Student: The target is a HAD family hydrolase, possibly just one domain of it: MKTDPFDVHCIFRGIGRTGLVIFERDDVLLRRKTPLRDFTLGDVDRDFVKALKQLRDANLRFGFLSDQRGMDAGSHGVSEFVALTRALDDLLRIDGAMPDFWLGWASPASKIEVHPRDITAPKPEVAAITQAKQWYGVANPEAVFVGHSSEGLEAASRSDIHAIRYPGLLHRKYPSTAITDAQRLSDVIGRVLGLDQRRTNY

The starting binder is a nanobody: QVQLVESGGGLVQPRGSLRLSCAASGFTSSIFFMSWYRQAPGKEREMVSTIQTDSDITNYSDSVKGRFTISRDNAKNTVYLHMNSLKPEDTAVYYCNAAAGFYQPWGQGTQVTVSS

A model of the two together, with the target as the first chain:
Amino acid sequence: MKTDPFDVHCIFRGIGRTGLVIFERDDVLLRRKTPLRDFTLGDVDRDFVKALKQLRDANLRFGFLSDQRGMDAGSHGVSEFVALTRALDDLLRIDGAMPDFWLGWASPASKIEVHPRDITAPKPEVAAITQAKQWYGVANPEAVFVGHSSEGLEAASRSDIHAIRYPGLLHRKYPSTAITDAQRLSDVIGRVLGLDQRRTNY
Amino acid sequence: QVQLVESGGGLVQPRGSLRLSCAASGFTSSIFFMSWYRQAPGKEREMVSTIQTDSDITNYSDSVKGRFTISRDNAKNTVYLHMNSLKPEDTAVYYCNAAAGFYQPWGQGTQVTVSS
């Protein structure tokens, strides 16, 4: 029987009612991959948080994937995940952007001899996408991955769900109007999922 | 050795009730959630219900809300699906799934048939 080579931690909630938006945490919500001991509120991208509020207002489900293998997770895996997640939850709650889920993975805390050729488990990004879809019971057309890593974008393709590269070349430049990548993100997500254009007061 | 064993399927009349059970054993990692899926002939497997093991938070597909209830016995690593007001369209093989880390094995399934 195959064993799971990853220590997986997750929090699932039921805030949103439709769709499923799966973000990478690092380099999207956080400006860099940040160990807890180095985390500051300045690491959070405030423009991105505004996009999350728009998703919350649209009742979309959304949450975050995180690869914790390079953050001393082997010595503090669950505790570090919980502590960082609680700090982020507190900030996001205040801004009206509380996520539906967090899903992180790390190397197992116990060191065992693992030969690279013995790894037959699916790539963690594919498995994480599968778990989120299973939890919320959403079909592939109702899910979208949003991130910038090659691993995440490849995992979305292999999972046959929509993908949006972010941050990055999300859209063409608009010389006459300054529209941030984050400001456009909610609209792009809505179009990808086949939702009506969001109404604004103007 | 990891096992998921479903039981409780059978033939039932419309508007009847059944209780499915899934017993999980042999897992070395903690199970985070357990799910029921079903597959009718000629259709894709679809989620029916899920339950998170630490919090008992549940989720249901729209087609079963109000009729089916998922529950769990923490002491035995067993989940149940209480199915009420059964309809012919509920006829399917019902599968149990468990998420233990990224390992997500399936049971062999139990047949539920709803006919007059």

Tutor: Every structure and binding outcome here is a computed prediction, and none is an experimental measurement.

Student: Numbering the nanobody straight along its chain, take I57R. Does it bind the target more or less avidly?

Tutor: Far less avidly, the prediction says. I57, in CDR2, only grazes the target's F12 and W135, and with arginine the model finds no convincing way to dock the binder. The target's R13 is nearby, so repulsion between positive charges is a plausible cause. The starting design remains the reference.

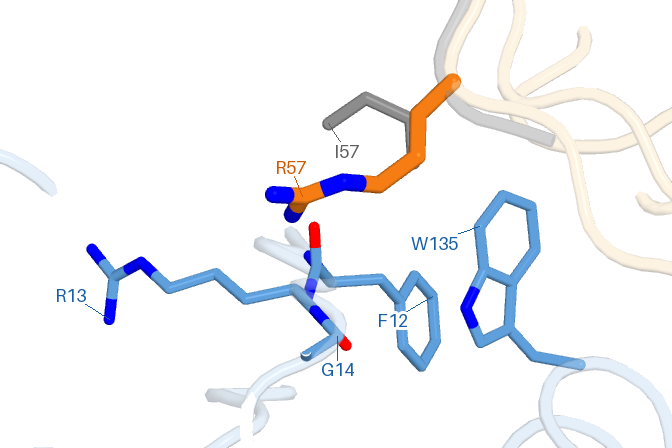
I57R overlaid on the reference pose near target F12, R13 and W135, with the old side chain gray, the new one orange and target residues blue. These views use one predicted model apiece and draw its polar contacts as dashes; the description keeps to bonds found in a majority of the models.

Student: Is the candidate with N59I and A100W worth pursuing for binding?

Tutor: No, it is predicted to bind worse. N59 in CDR2 hydrogen-bonds to the backbone of the target's W135, and A100 in CDR3 brushes the target's D4. Isoleucine's side chain cannot make that bond, and tryptophan needs much more room than alanine. Either could be responsible, and the candidate's pose is too uncertain to tell.

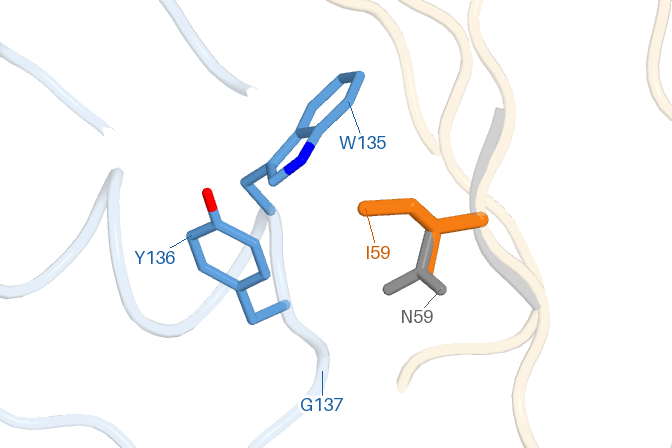
N59I overlaid on the reference pose beside target W135, Y136 and G137.

Student: Is F32N harmful or helpful to the complex?

Tutor: Very harmful, as modelled. F32 in CDR1 rests against V8 and C10 on a target strand, and the asparagine candidate has no reliable placement. In this design, losing the ring's nonpolar contact may cost more than a small amide can repay.

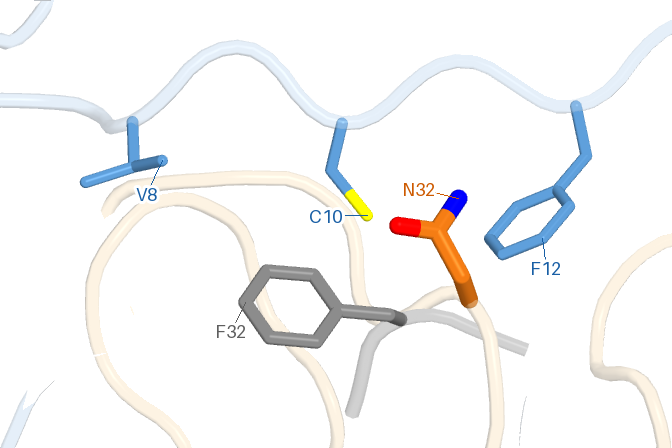
F32N with target V8, C10 and F12.

Student: Is D54S something I'd regret ordering, binding-wise?

Tutor: Not really; predicted binding is about the same. Neither aspartate nor serine at this CDR2 position keeps steady contact with the target. Elsewhere, the binder's N97 gains a hydrogen bond to the target's Q134, without a clear benefit. The mutation is not carried forward.

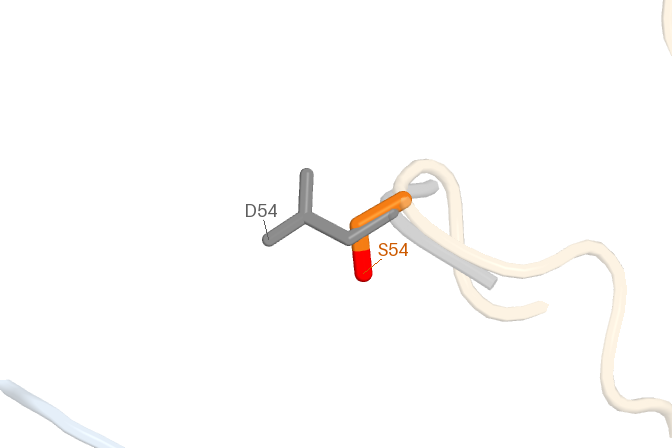
D54S, with no target residue close enough to draw.

Student: After I51W, does the nanobody bind more or less avidly?

Tutor: Much less avidly, by prediction. I51 in CDR2 makes only glancing contact with the target's W135, and the tryptophan candidate doesn't dock convincingly. This position usually points into a nanobody's core, so a bulky ring may distort the loop beside it.

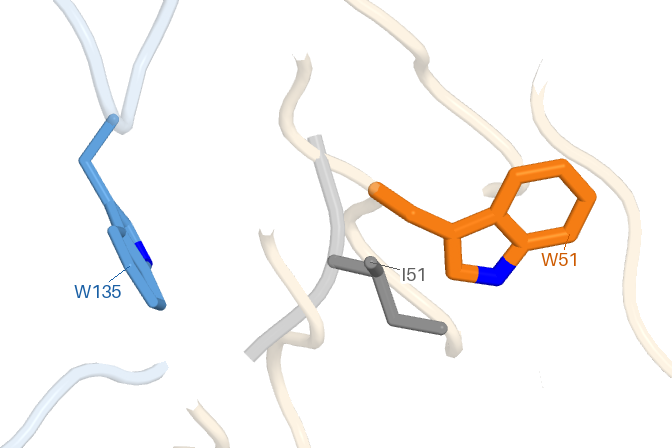
I51W with target W135.

Student: Is N59F worth pursuing?

Tutor: No, the model expects weaker binding and leaves the pose uncertain. Phenylalanine, like isoleucine, cannot replace N59's hydrogen bond to the backbone of the target's W135. Here the mutation stands alone, which strengthens the inference that this position needs a polar side chain.

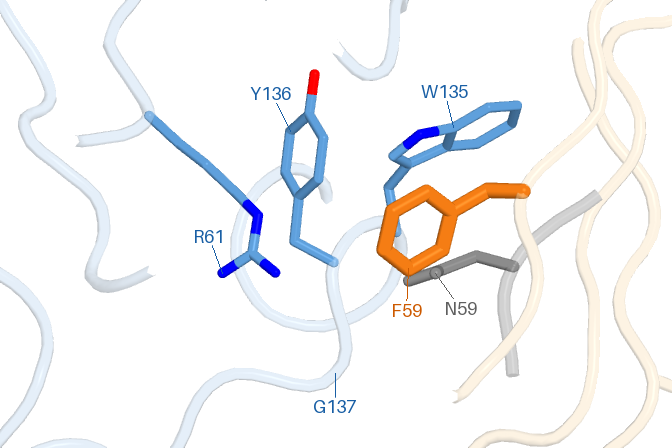
N59F among target R61, W135, Y136 and G137.

Student: Does Q104N harm or help the complex?

Tutor: It is predicted to harm it badly. Q104 in CDR3 hydrogen-bonds to Q134 on a target helix, while asparagine yields no dependable pose. The amide group is the same but the side chain is one carbon shorter, which suggests that reach matters.

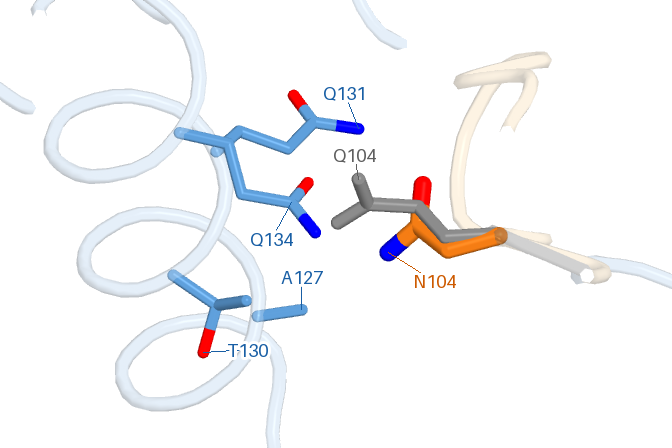
Q104N overlaid on the reference pose near target T130, Q131 and Q134.

Student: Would I regret ordering G101L?

Tutor: Probably; computed binding gets worse. G101 in CDR3 hydrogen-bonds through its backbone to the target's Q131, and the leucine candidate can't be placed with confidence. Leucine has the same backbone atoms, so the trouble may be crowding, or the loss of a bend that glycine makes easily.

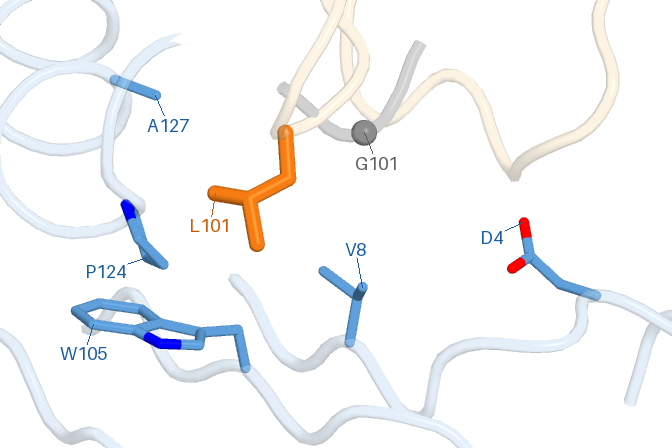
G101L with target D4, V8, W105 and A127.

Student: With N97H, is binding more or less avid?

Tutor: Far less avid, in the model. N97, at the base of CDR3, lightly touches the target's Q134, and histidine leaves the docking unresolved. So faint a contact doesn't explain so large a loss, though a ring might disturb how the loop is seated.

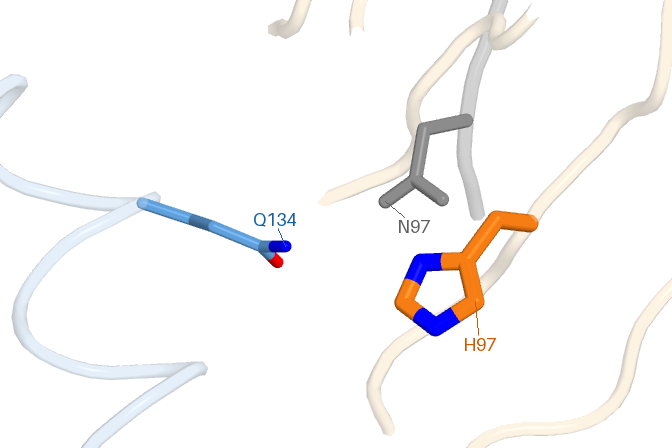
N97H beside target Q134.

Student: Is the combination of F32Y and Y103A worth pursuing?

Tutor: Yes, it is predicted to bind better, and it becomes the reference. Y32 keeps the ring's contact with the target's V8 and C10 and adds a hydrogen bond to the V8 backbone. In CDR3, A103 gives up tyrosine's contact with the target's M1, but keeps the backbone hydrogen bond to D4 and now sits against that residue. This candidate alone can't apportion the credit.

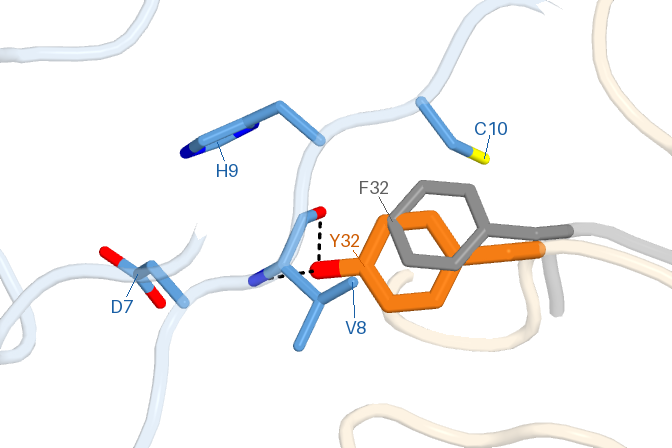
F32Y with target D7, V8, H9 and C10.

Student: Is A103Y, which restores the tyrosine, harmful or helpful?

Tutor: Severely harmful, according to the prediction. A103 is tucked against the target's D4 and bonded to it through the backbone, whereas the tyrosine candidate has no trustworthy pose. Since this amounts to F32Y alone, the previous gain apparently depends on the alanine. A small side chain may let CDR3 settle against the target's N-terminal loop, although the starting design does accommodate tyrosine. A103 stays.

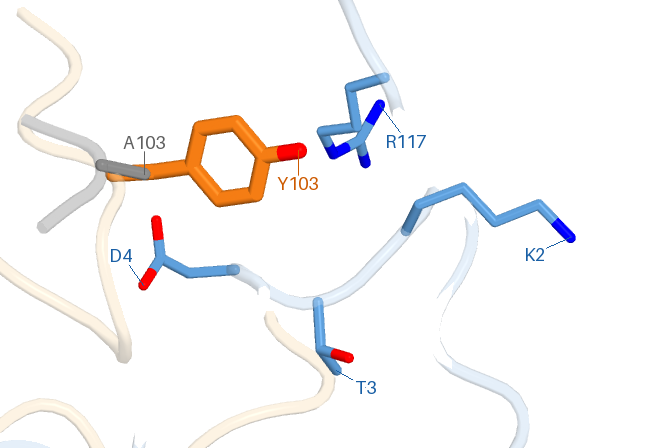
A103Y overlaid on the reference pose near target K2, T3, D4 and R117.

Student: Would I regret ordering A100N with G101N?

Tutor: Probably; predicted binding falls sharply. In the reference, A100 skims the target's D4 and G101 makes its backbone bond to Q131. With both asparagines, no clear binding arrangement emerges. Extra bulk in a tight turn is a reasonable guess, but neither mutation can be singled out.

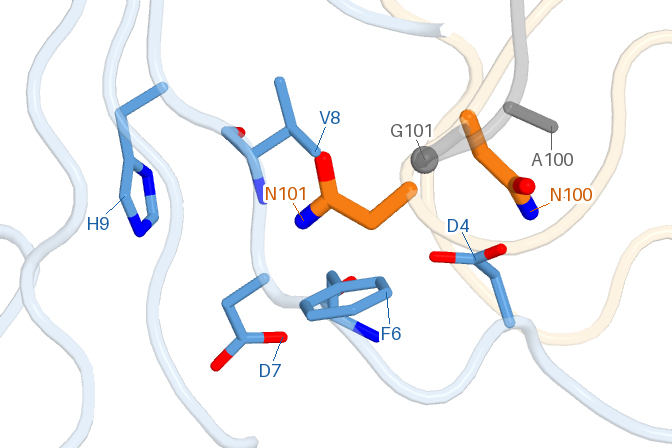
A100N and G101N overlaid on the reference pose near target D4, F6, D7 and V8.

Student: After G101A and F102W together, is binding more or less avid?

Tutor: The model expects it to be much less avid. F102 in CDR3 nestles among the target's F6, V8, L103, W105, P124, A127, A128 and Q131, and its backbone hydrogen-bonds to D4. The mutations enlarge both this anchor and the glycine next to it, and the pose becomes uncertain. Either change could spoil the fit.

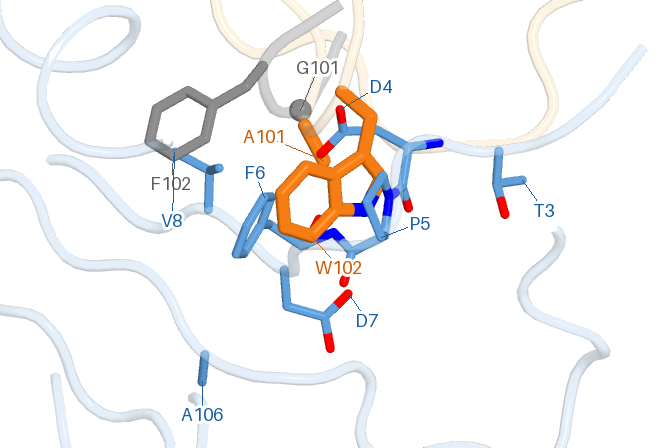
G101A and F102W overlaid on the reference pose near target D4, P5, F6 and V8.

Student: Is F102W by itself worth pursuing?

Tutor: No, it is predicted to bind far worse, again without a settled pose. So tryptophan is enough to do the damage even with G101 intact. The largely hydrophobic pocket between the target's strands and helix seems to fit phenylalanine closely, with no room for a larger ring system.

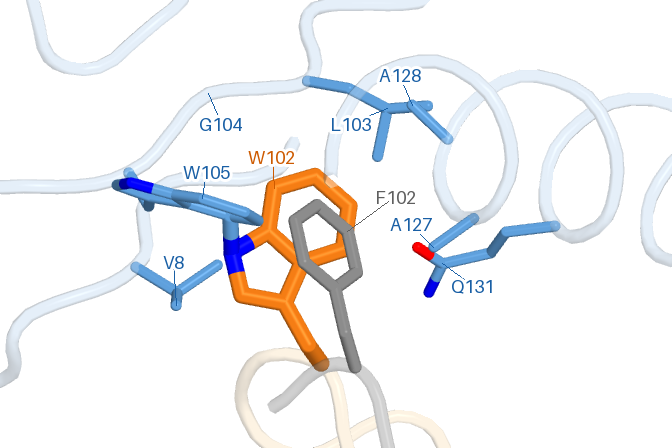
F102W among target V8, L103, W105, A127 and Q131.

Student: Is I57E harmful or helpful to the complex?

Tutor: Helpful, as computed, and it joins the reference. Where isoleucine only grazes the target's F12 and W135, glutamate lies against R13 and W135. The binder's Q52 also gains a hydrogen bond to the backbone of the target's C10. No salt bridge is evident, but a negative charge near R13 would explain both this gain and the loss with arginine.

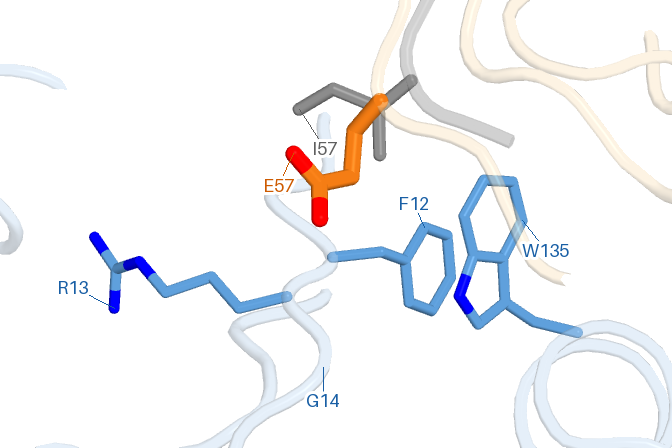
I57E with target F12, R13, G14 and W135.

Student: Would I regret ordering F33I with G101H?

Tutor: Probably; the predicted loss is large, and the docking is unclear. F33 in CDR1 lies against the target's F12, Q131 and W135, an aromatic-rich patch that isoleucine may cover poorly. Histidine also adds bulk where G101's backbone meets Q131. Every candidate replacing that glycine fares worse, so the loss can't be pinned on F33I.

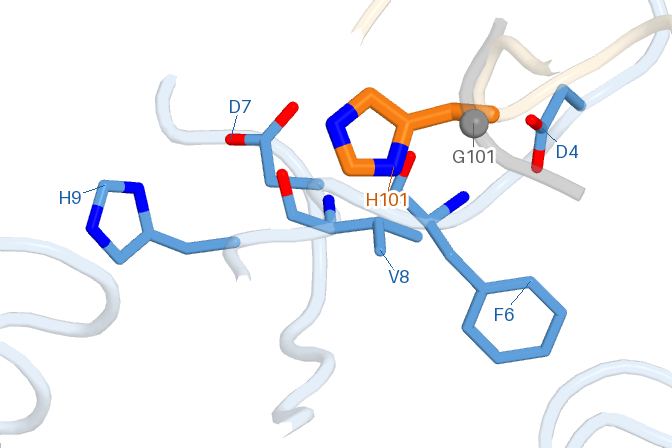
G101H overlaid on the reference pose near target D4, F6, D7 and V8.

Student: After Y32N, does the nanobody bind more or less avidly?

Tutor: More avidly, the model suggests, making this the new reference. In the design it replaces, Y32 contacts the target's V8 and C10 and now hydrogen-bonds to Q131. N32 keeps only the C10 contact, so the contacts don't explain the gain. Recall that asparagine here is predicted to be very harmful in the starting design. The binder now also carries A103 and E57, and one or both apparently change what position 32 needs.

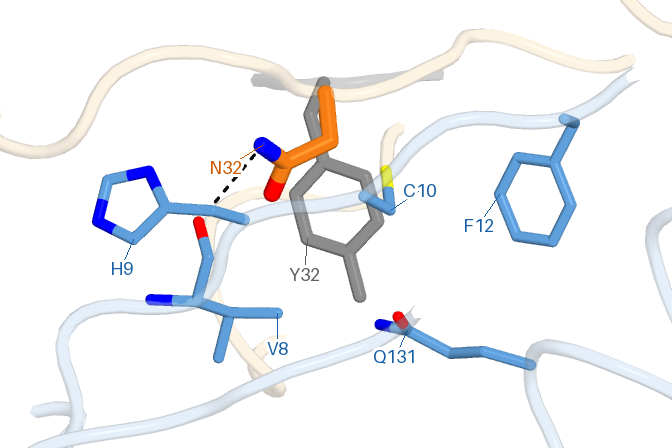
Y32N with target V8, C10, F12 and Q131.

Student: Is D54S worth pursuing in this background?

Tutor: Not for binding; the prediction is essentially unchanged. Once again, neither side chain holds a steady contact with the target, and the reference keeps D54.

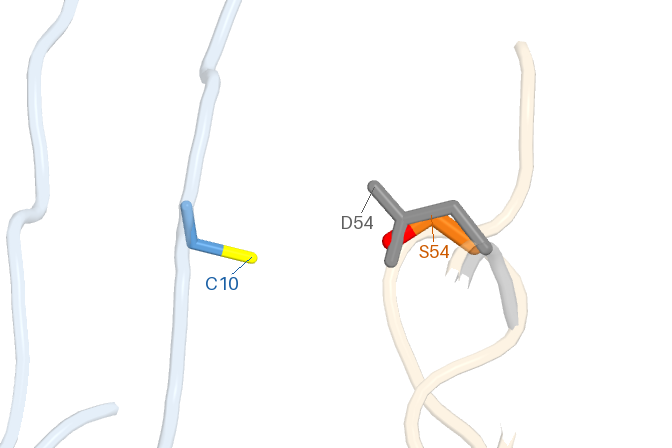
D54S with target C10.

Student: Which design comes out best overall?

Tutor: The one carrying F32N, I57E and Y103A relative to the start: QVQLVESGGGLVQPRGSLRLSCAASGFTSSINFMSWYRQAPGKEREMVSTIQTDSDETNYSDSVKGRFTISRDNAKNTVYLHMNSLKPEDTAVYYCNAAAGFAQPWGQGTQVTVSS

It is predicted to bind far better than the starting nanobody, and its interface is modelled with confidence.

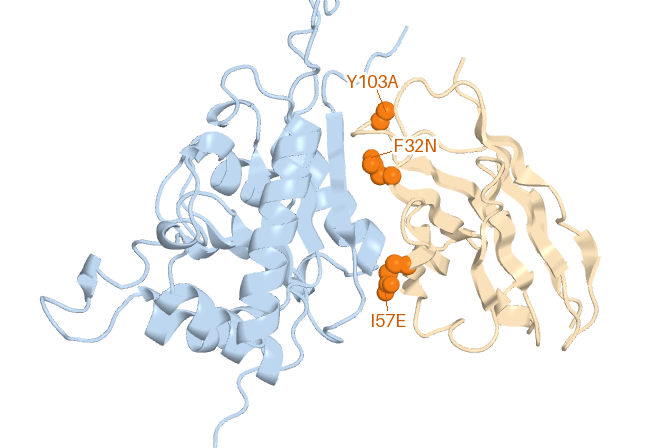
The whole final complex, with the target pale blue, the binder pale orange and side chains that differ from the start as orange spheres.

Student: So what does this target want from a binder?

Tutor: The predictions favor a CDR3 anchor with phenylalanine at 102, filling the pocket around the target's V8, L103 and W105. Beside it they favor glycine at 101, with its backbone bonded to the target's Q131, and glutamine at 104, long enough to bond to Q131 and Q134. Alanine is preferred to tyrosine at 103, at least alongside Y32, though it makes no notable contact in the final complex.

The target's W135 is the other hub, surrounded by the binder's F33, T50, Q52, E57 and N59. The predictions favor keeping F33's aromatic ring, the amides of Q52 and N59 that bond to the target's backbone, and an acidic residue at 57 near the target's R13. Position 32 depends on context, with asparagine favored in the design that has A103 and E57, while 54 accepts aspartate or serine.

They argue against arginine at 57, hydrophobic replacements at 59, a shorter side chain at 104, and added bulk at 51, 97, 101 or 102.